# Fitting a minibinder to a helical patch of ATP synthase subunit b

How do you grip a helical surface where greasy side chains sit among charged ones? This site, on the F0F1-type ATP synthase membrane subunit b/b from Actinomycetes, mixes a tryptophan, a proline and several aliphatic residues with acids and arginines. A binder has to cover the nonpolar parts without stripping water from polar groups that then have no partner.

The target sequence, possibly one domain of the protein: MVSNEPEAEVRAELRQVEEELAELRPQAAQLREQIGERWDAPADPADVATELTAVEEQDAIIASLEARREELLERLGQRGQSGDPGGT

The starting minibinder, 64 residues long: SERREEAIRRLEEMARRGNGAARFVLKGALEGNEEYYRVFRRLQEIMPSEEQAEVLEIVEALLA

Predicted structure:
């Protein structure tokens, strides 16, 4: 019985996930760098907390996309008969 | 309290030597505002730094 999920749809989603990761990873790294360099006595703890929440939210999105990427790669490996590699 | 006063002394020395994290936490200790301690602890959980380990030790004691 042939799989119901078209390979082209899996490859398209993988490409989208990888594009999102390529955009988000540098943003998360930059945010961390800015926070780590800005120790200042006038800093308001509420402002720091807001920045930390933003980092945590970005990390969660990135982790979810990484998990999805691995899932998509696994699906493409199971279909290996196409000859098309899972990474687009 | 005796623990808080000791923490303040340690933080003052560190801040005098230029430690920005100690200065941040010290302000919380002087104002009686635990939000400074909790935010700093959270910062160290997300972005660990060995250079700030002594400040973290003091914060953990203040939150205990």
């Amino acid at each position: 019985m042939v799989s119901n999920e078209p390979e082209a749809e899996v490859r398209a989603e993988l490409r989208q996930v990888e594009e999102e990761l390529a955009e988000l990873r540098p943003q998360a790294a930059q945010l961390r760098e800015q926070i780590g360099e800005r120790w200042d006595a006038p800093a308001d703890p509420a402002d720091v907390a807001t920045e930390l929440t933003a980092v945590e939210e970005q990390d969660a999105i990135i982790a979810s996309l990484e998990a999805r990427r691995e899932e998509l790669l696994e699906r493409l490996g199971q279909r290996g008969q196409s000859g098309d590699p899972g990474g687009t | 309290s005796e623990r808080r006063e000791e923490a303040i002394r340690r933080l003052e020395e560190m801040a005098r030597r230029g430690n920005g994290a100690a200065r941040f936490v010290l302000k919380g200790a002087l104002e009686g505002n635990e939000e400074y301690y909790r935010v700093f602890r959270r910062l160290q959980e997300i972005m660990p730094s060995e250079e700030q380990a002594e400040v973290l030790e003091i914060v953990e004691a203040l939150l205990a």

All structures and outcomes here are computed rather than measured, with each mutation's effect inferred from how a structure prediction model rates the interface.

At the start, the binder meets the target mainly through helix 2 (A21 and F24), helix 3 (E35, Y36, V39, F40, R42, L43 and I46) and M47 in the following loop. Each design is made from the baseline, meaning the best sequence so far, and compared with it. Mutations always refer to the binder.

## 1. F24W

F24W leaves predicted affinity about the same. The original phenylalanine in helix 2 rests against target W39, A43 and P45. Tryptophan still meets W39 and P45, and it hydrogen bonds to the backbone of target A43. The larger ring appears to fit without a net benefit, so the starting sequence remains the baseline.

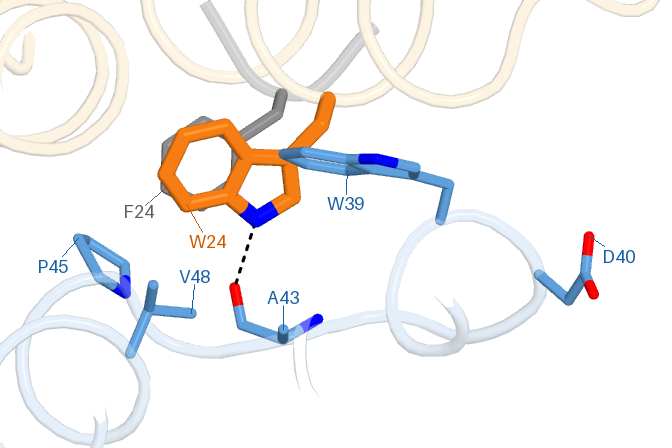
F24W, with the old side chain in gray, the new one in orange, and target W39, D40, A43, P45 and V48 in blue. In every panel, a dashed line is a polar contact in that particular model; only those that persist from model to model count as bonds in the text.

## 2. F24L+R42S

With F24L+R42S, predicted binding is far weaker. In the baseline, F24 supplies an aromatic face, while R42 in helix 3 lies against target L52, hydrogen bonds to T53 and the A49 backbone, and forms a salt bridge with E56. The mutant cannot be placed reliably on the target, so there are no new contacts to interpret, and the loss cannot be divided between the mutations. Both are dropped.

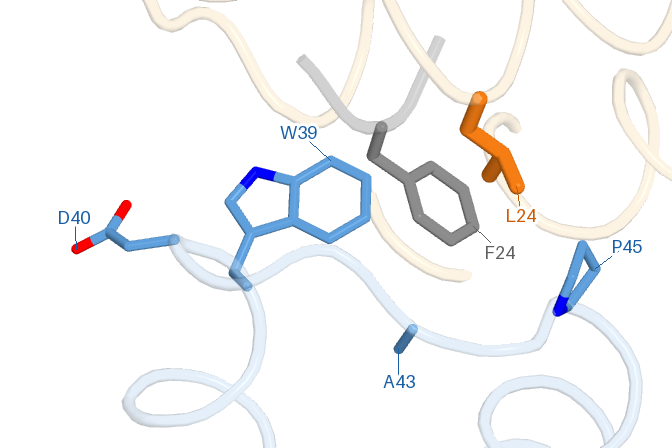
The F24L mutation beside target W39, D40, A43 and P45.

## 3. E35K

E35K makes no real difference to predicted binding. Glutamate and lysine at this helix 3 position both touch target P45. Since reversing the charge matters so little, the contact probably uses the hydrocarbon stretch that both side chains share. The baseline keeps E35.

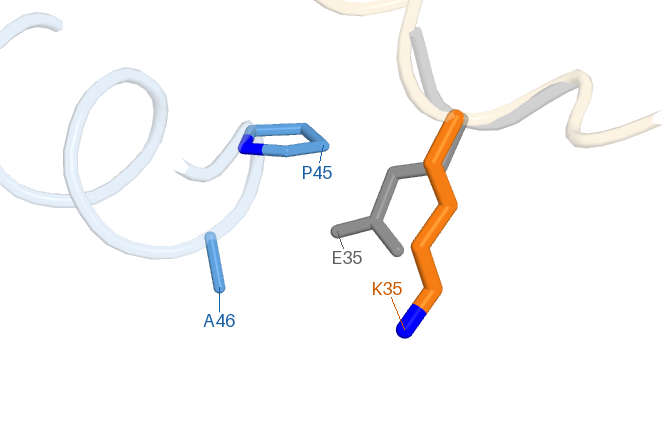
E35K next to target P45 and A46.

## 4. Y36I

The Y36I design is predicted to bind worse. Isoleucine still reaches target P45 from helix 3, but binder E35 and V39 lose that proline, and R42 loses its hydrogen bond to the target A49 backbone. New contacts from binder I46 to target R32 and V55 do not compensate. The tyrosine ring may help seat the whole helix, and it stays.

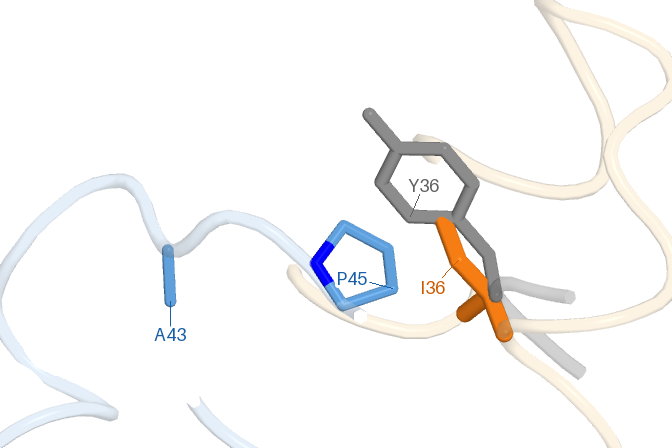
Y36I with target A43 and P45.

## 5. F24M+K27L

Predicted affinity is lower for F24M+K27L. Methionine keeps the contact with target W39 but gives up A43 and P45, while binder I46 again picks up target R32 and V55. Position 27, also in helix 2, makes no lasting contact as lysine or leucine. The missing ring is a plausible cause, though the pair does not isolate it, and neither mutation is kept.

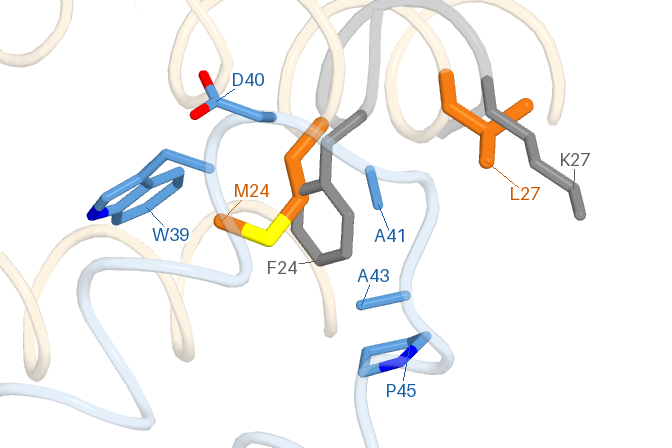
F24M+K27L near target W39, D40, A41, A43 and P45.

## 6. L43A

L43A gives stronger predicted binding. Leucine at this helix 3 position contacts target W39 and L52, and alanine contacts the same pair, so the partners alone do not explain the gain. One possibility is that leucine is too bulky for the space and a methyl group lets the surfaces settle together more comfortably. L43A joins the baseline.

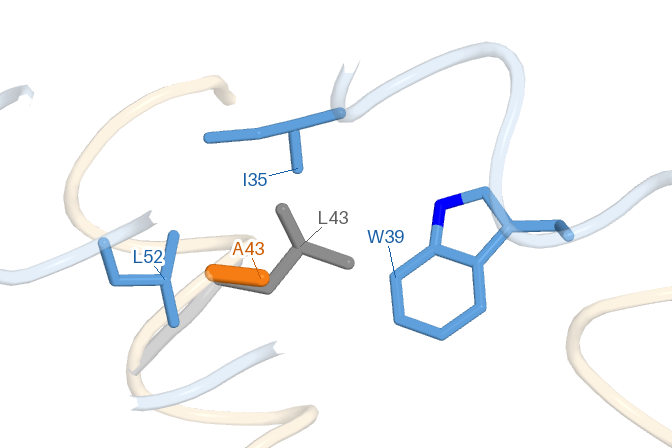
L43A facing target I35, W39 and L52.

## 7. F24L

On the new baseline, F24L alone is predicted to bind worse. Phenylalanine spans target W39, A43 and P45, whereas leucine reaches only W39. Being hydrophobic is apparently not enough here. Aromatic faces stack well against proline rings, and leucine offers no such flat surface, so F24 is retained.

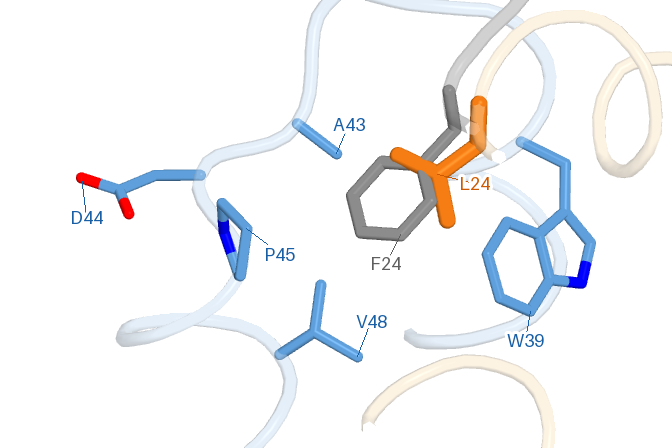
F24L among target W39, A43, D44, P45 and V48.

## 8. Q52D

Predicted affinity holds about steady with Q52D. This binder loop position only grazes target W39, whether it carries glutamine or aspartate. Binder F24 gains a contact with target V48, to no evident advantage. Exchanging these polar side chains probably buries little new surface, and the baseline is unchanged.

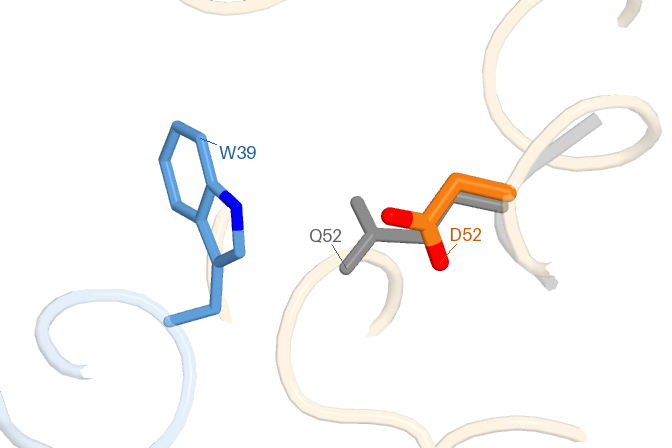
Q52D alongside target W39.

## 9. R42L

R42L makes predicted binding weaker. Leucine preserves the nonpolar contact with target L52, but it cannot form arginine's hydrogen bonds to target T53 and the A49 backbone, or the salt bridge to E56. This suggests that arginine's charged tip contributes something beyond the packing of its stem. The mutation is set aside.

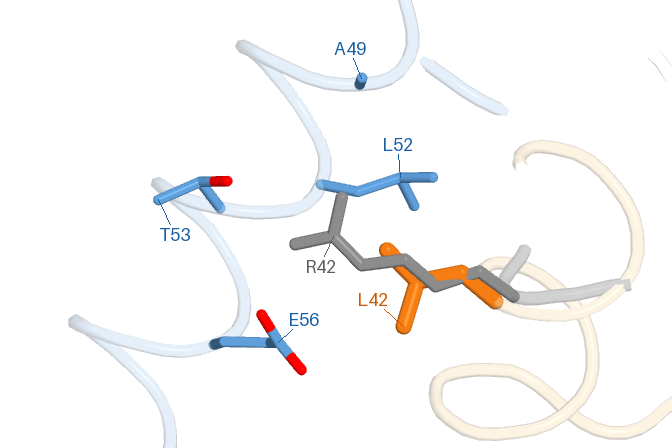
R42L opposite target A49, L52, T53 and E56.

## 10. F24I

Predicted affinity is far lower with F24I. Like leucine and methionine, isoleucine holds on to target W39 while losing A43 and P45. Those contacts do not explain why it fares worse than leucine, although branching next to the backbone may restrict how it sits in helix 2. The baseline keeps its phenylalanine.

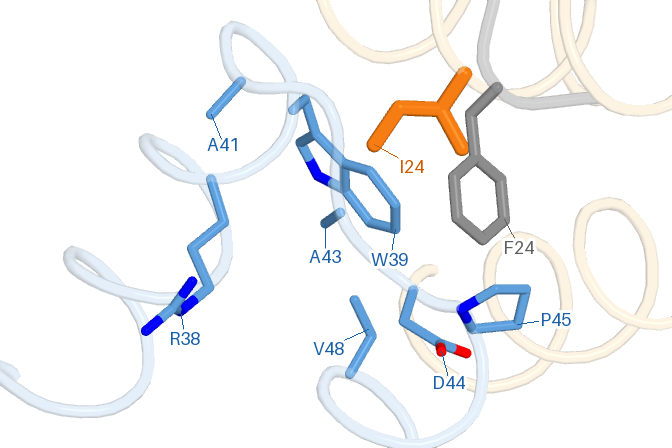
F24I with nearby target residues including W39, A43, P45 and V48.

## 11. R42V

The R42V design is predicted to bind worse. Valine touches target L52 and loses the polar links to A49, T53 and E56, just as leucine does. Seeing the same pattern with differently shaped nonpolar residues strengthens the inference that these links matter. R42 stays.

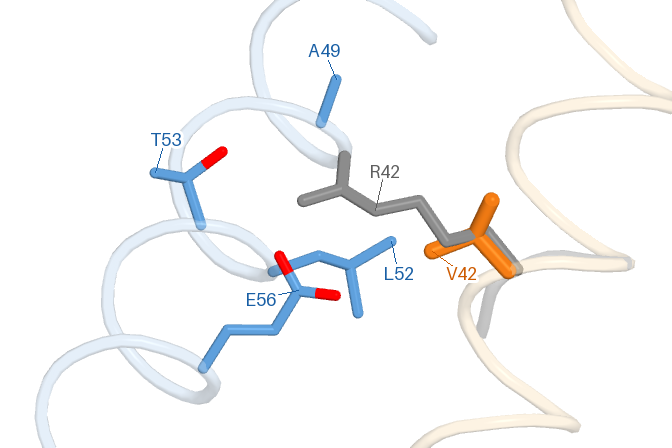
R42V beside target A49, L52, T53 and E56.

## 12. E35K

E35K, now in the presence of L43A, again leaves predicted binding essentially level. Either side chain leans on target P45, and the smaller residue further along helix 3 reveals no charge preference here. The mutation is not carried forward.

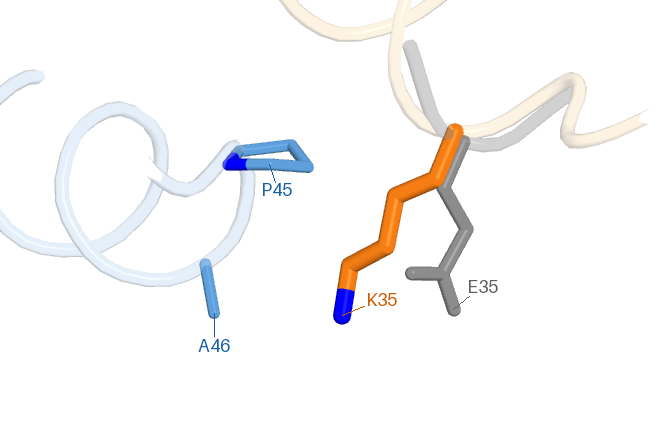
E35K shown with target P45 and A46.

## 13. F24W+Q52F

Together, F24W+Q52F give higher predicted affinity. Binder W24 covers target W39, A43 and P45 and extends to V48. In the loop, F52 lies against target W39, which glutamine only brushed. Binder R23 also gains a salt bridge to target D40, while A21 largely withdraws from target W39.

The aromatic rings plausibly enclose the target tryptophan more fully. However, F24W alone is neutral on the starting sequence and Q52F has no separate test, so the credit belongs to the pair. Both join L43A in the baseline.

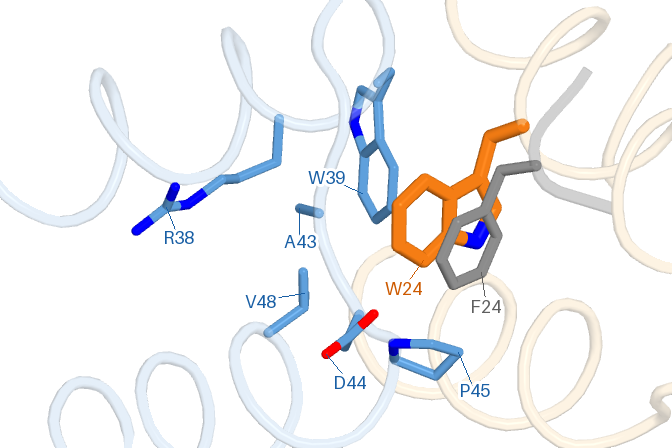
The F24W mutation among target R38, W39, A43, D44, P45 and V48.

## 14. A21G+A61S

A21G+A61S is predicted to bind about as well as the baseline. Position 21 in helix 2 now has only a glancing contact with target W39, with or without its methyl group. Position 61 in helix 4 has no persistent target partner in either form. Neither mutation is adopted.

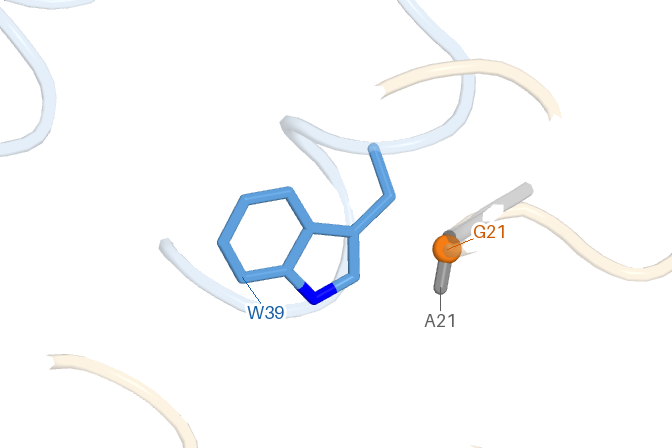
The A21G mutation near target W39.

## 15. A21G

By itself, A21G produces no appreciable shift in predicted affinity. Glycine and alanine both just skim target W39. This makes it unlikely that the previous design hid a sizeable gain and loss that cancelled. The baseline retains alanine, which in general is also the better helix former.

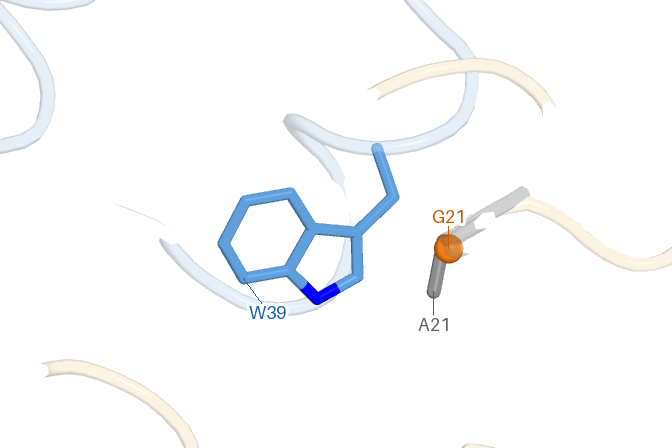
A21G and target W39.

## 16. R3S+A21G

Predicted binding is much the same with R3S+A21G. Neither arginine nor serine at position 3, in helix 1, engages the target consistently, and position 21 stays at the fringe of target W39. The interface seems indifferent to both mutations, and the baseline stands.

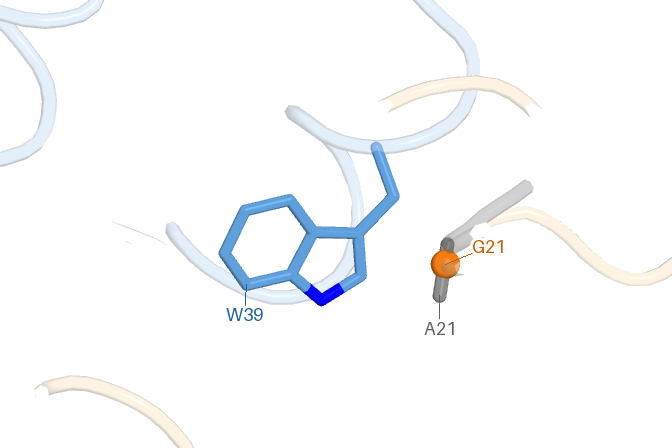
The A21G mutation beside target W39.

## 17. Y36A+Q44F

Y36A+Q44F is predicted to bind far worse. Both positions lie in helix 3. Alanine scarcely reaches target P45, where tyrosine sat firmly, and F44 loses even the faint contact that glutamine had with target W39. The salt bridge from binder R23 to target D40 disappears, as does the hydrogen bond from binder R42 to the target A49 backbone.

The result echoes Y36I, but Q44F may share the responsibility. Both mutations are discarded.

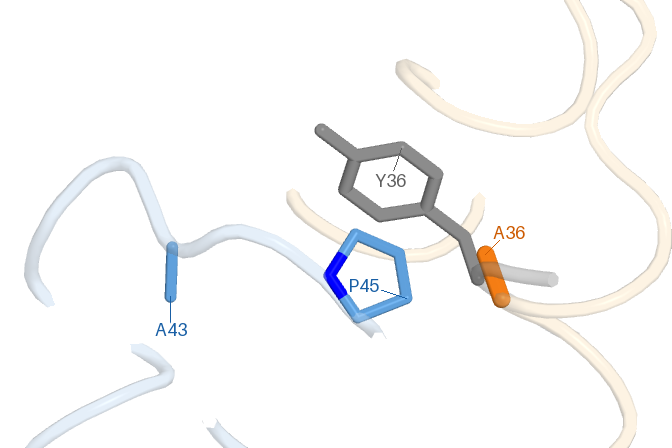
The Y36A mutation with target A43 and P45.

## 18. G18Y

With G18Y, predicted affinity is much lower. This binder loop position has no stable target contact before or after, so direct contacts do not explain the drop. Elsewhere, binder A21 returns to target W39 and binder R23 loses its salt bridge to target D40. Glycine allows backbone angles that other residues resist, so tyrosine may reshape the loop and shift helix 2. G18 is kept.

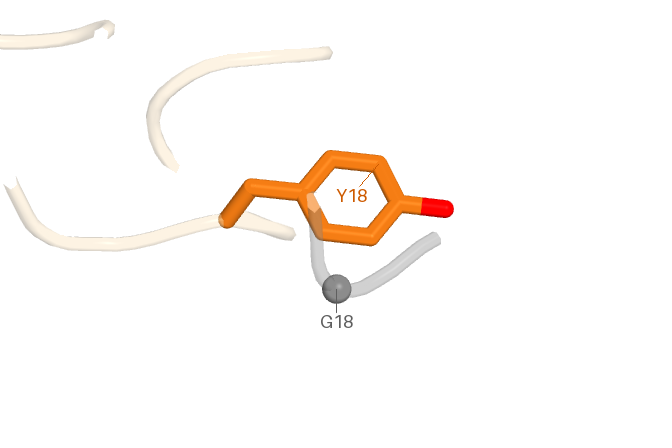
G18Y, with no target residue close enough to be drawn.

## What this target wants from a binder

The best design overall is design 13, which carries F24W+L43A+Q52F relative to the start. It is predicted to bind far better than the starting sequence, and its interface is modelled with confidence.

Its sequence: SERREEAIRRLEEMARRGNGAARWVLKGALEGNEEYYRVFRRAQEIMPSEEFAEVLEIVEALLA

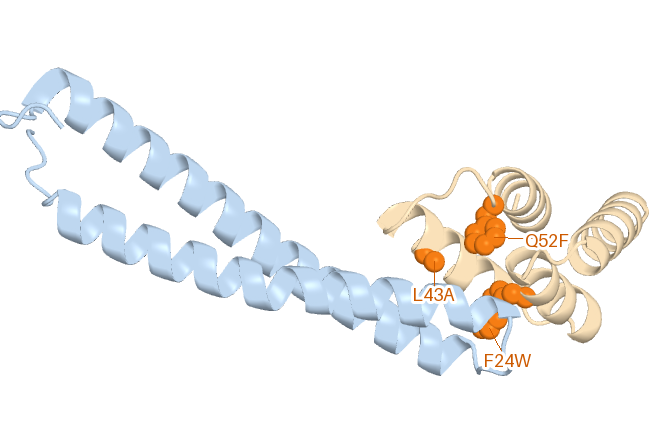
The whole final complex, with the target in pale blue, the binder in pale orange and the side chains that differ from the start as orange spheres.

The predictions favor a close nonpolar fit around target W39, supplied by binder W24, V39, F40, A43 and F52. Position 24 needs an aromatic ring broad enough to reach target P45 as well, and tryptophan paired with F52 does best. At binder position 43, small alanine is preferred to leucine. Binder Y36 provides another ring against target P45, while binder I46 and M47 extend the interface over target L52, V55, E56, R32 and I35, though neither is tested by mutation.

For the polar part of the site, the predictions favor arginine at binder position 42, where it reaches target E56, T53 and the A49 backbone. The salt bridge from binder R23 to target D40 accompanies the best design, but its own contribution is not isolated.

Avoid aliphatic replacements at binder positions 24 and 42, removal of the ring at 36, and a bulky residue in place of the loop glycine at 18. The substitutions tried at binder positions 3, 21, 35 and 61 barely move predicted binding, which makes those the likeliest places to tolerate variation.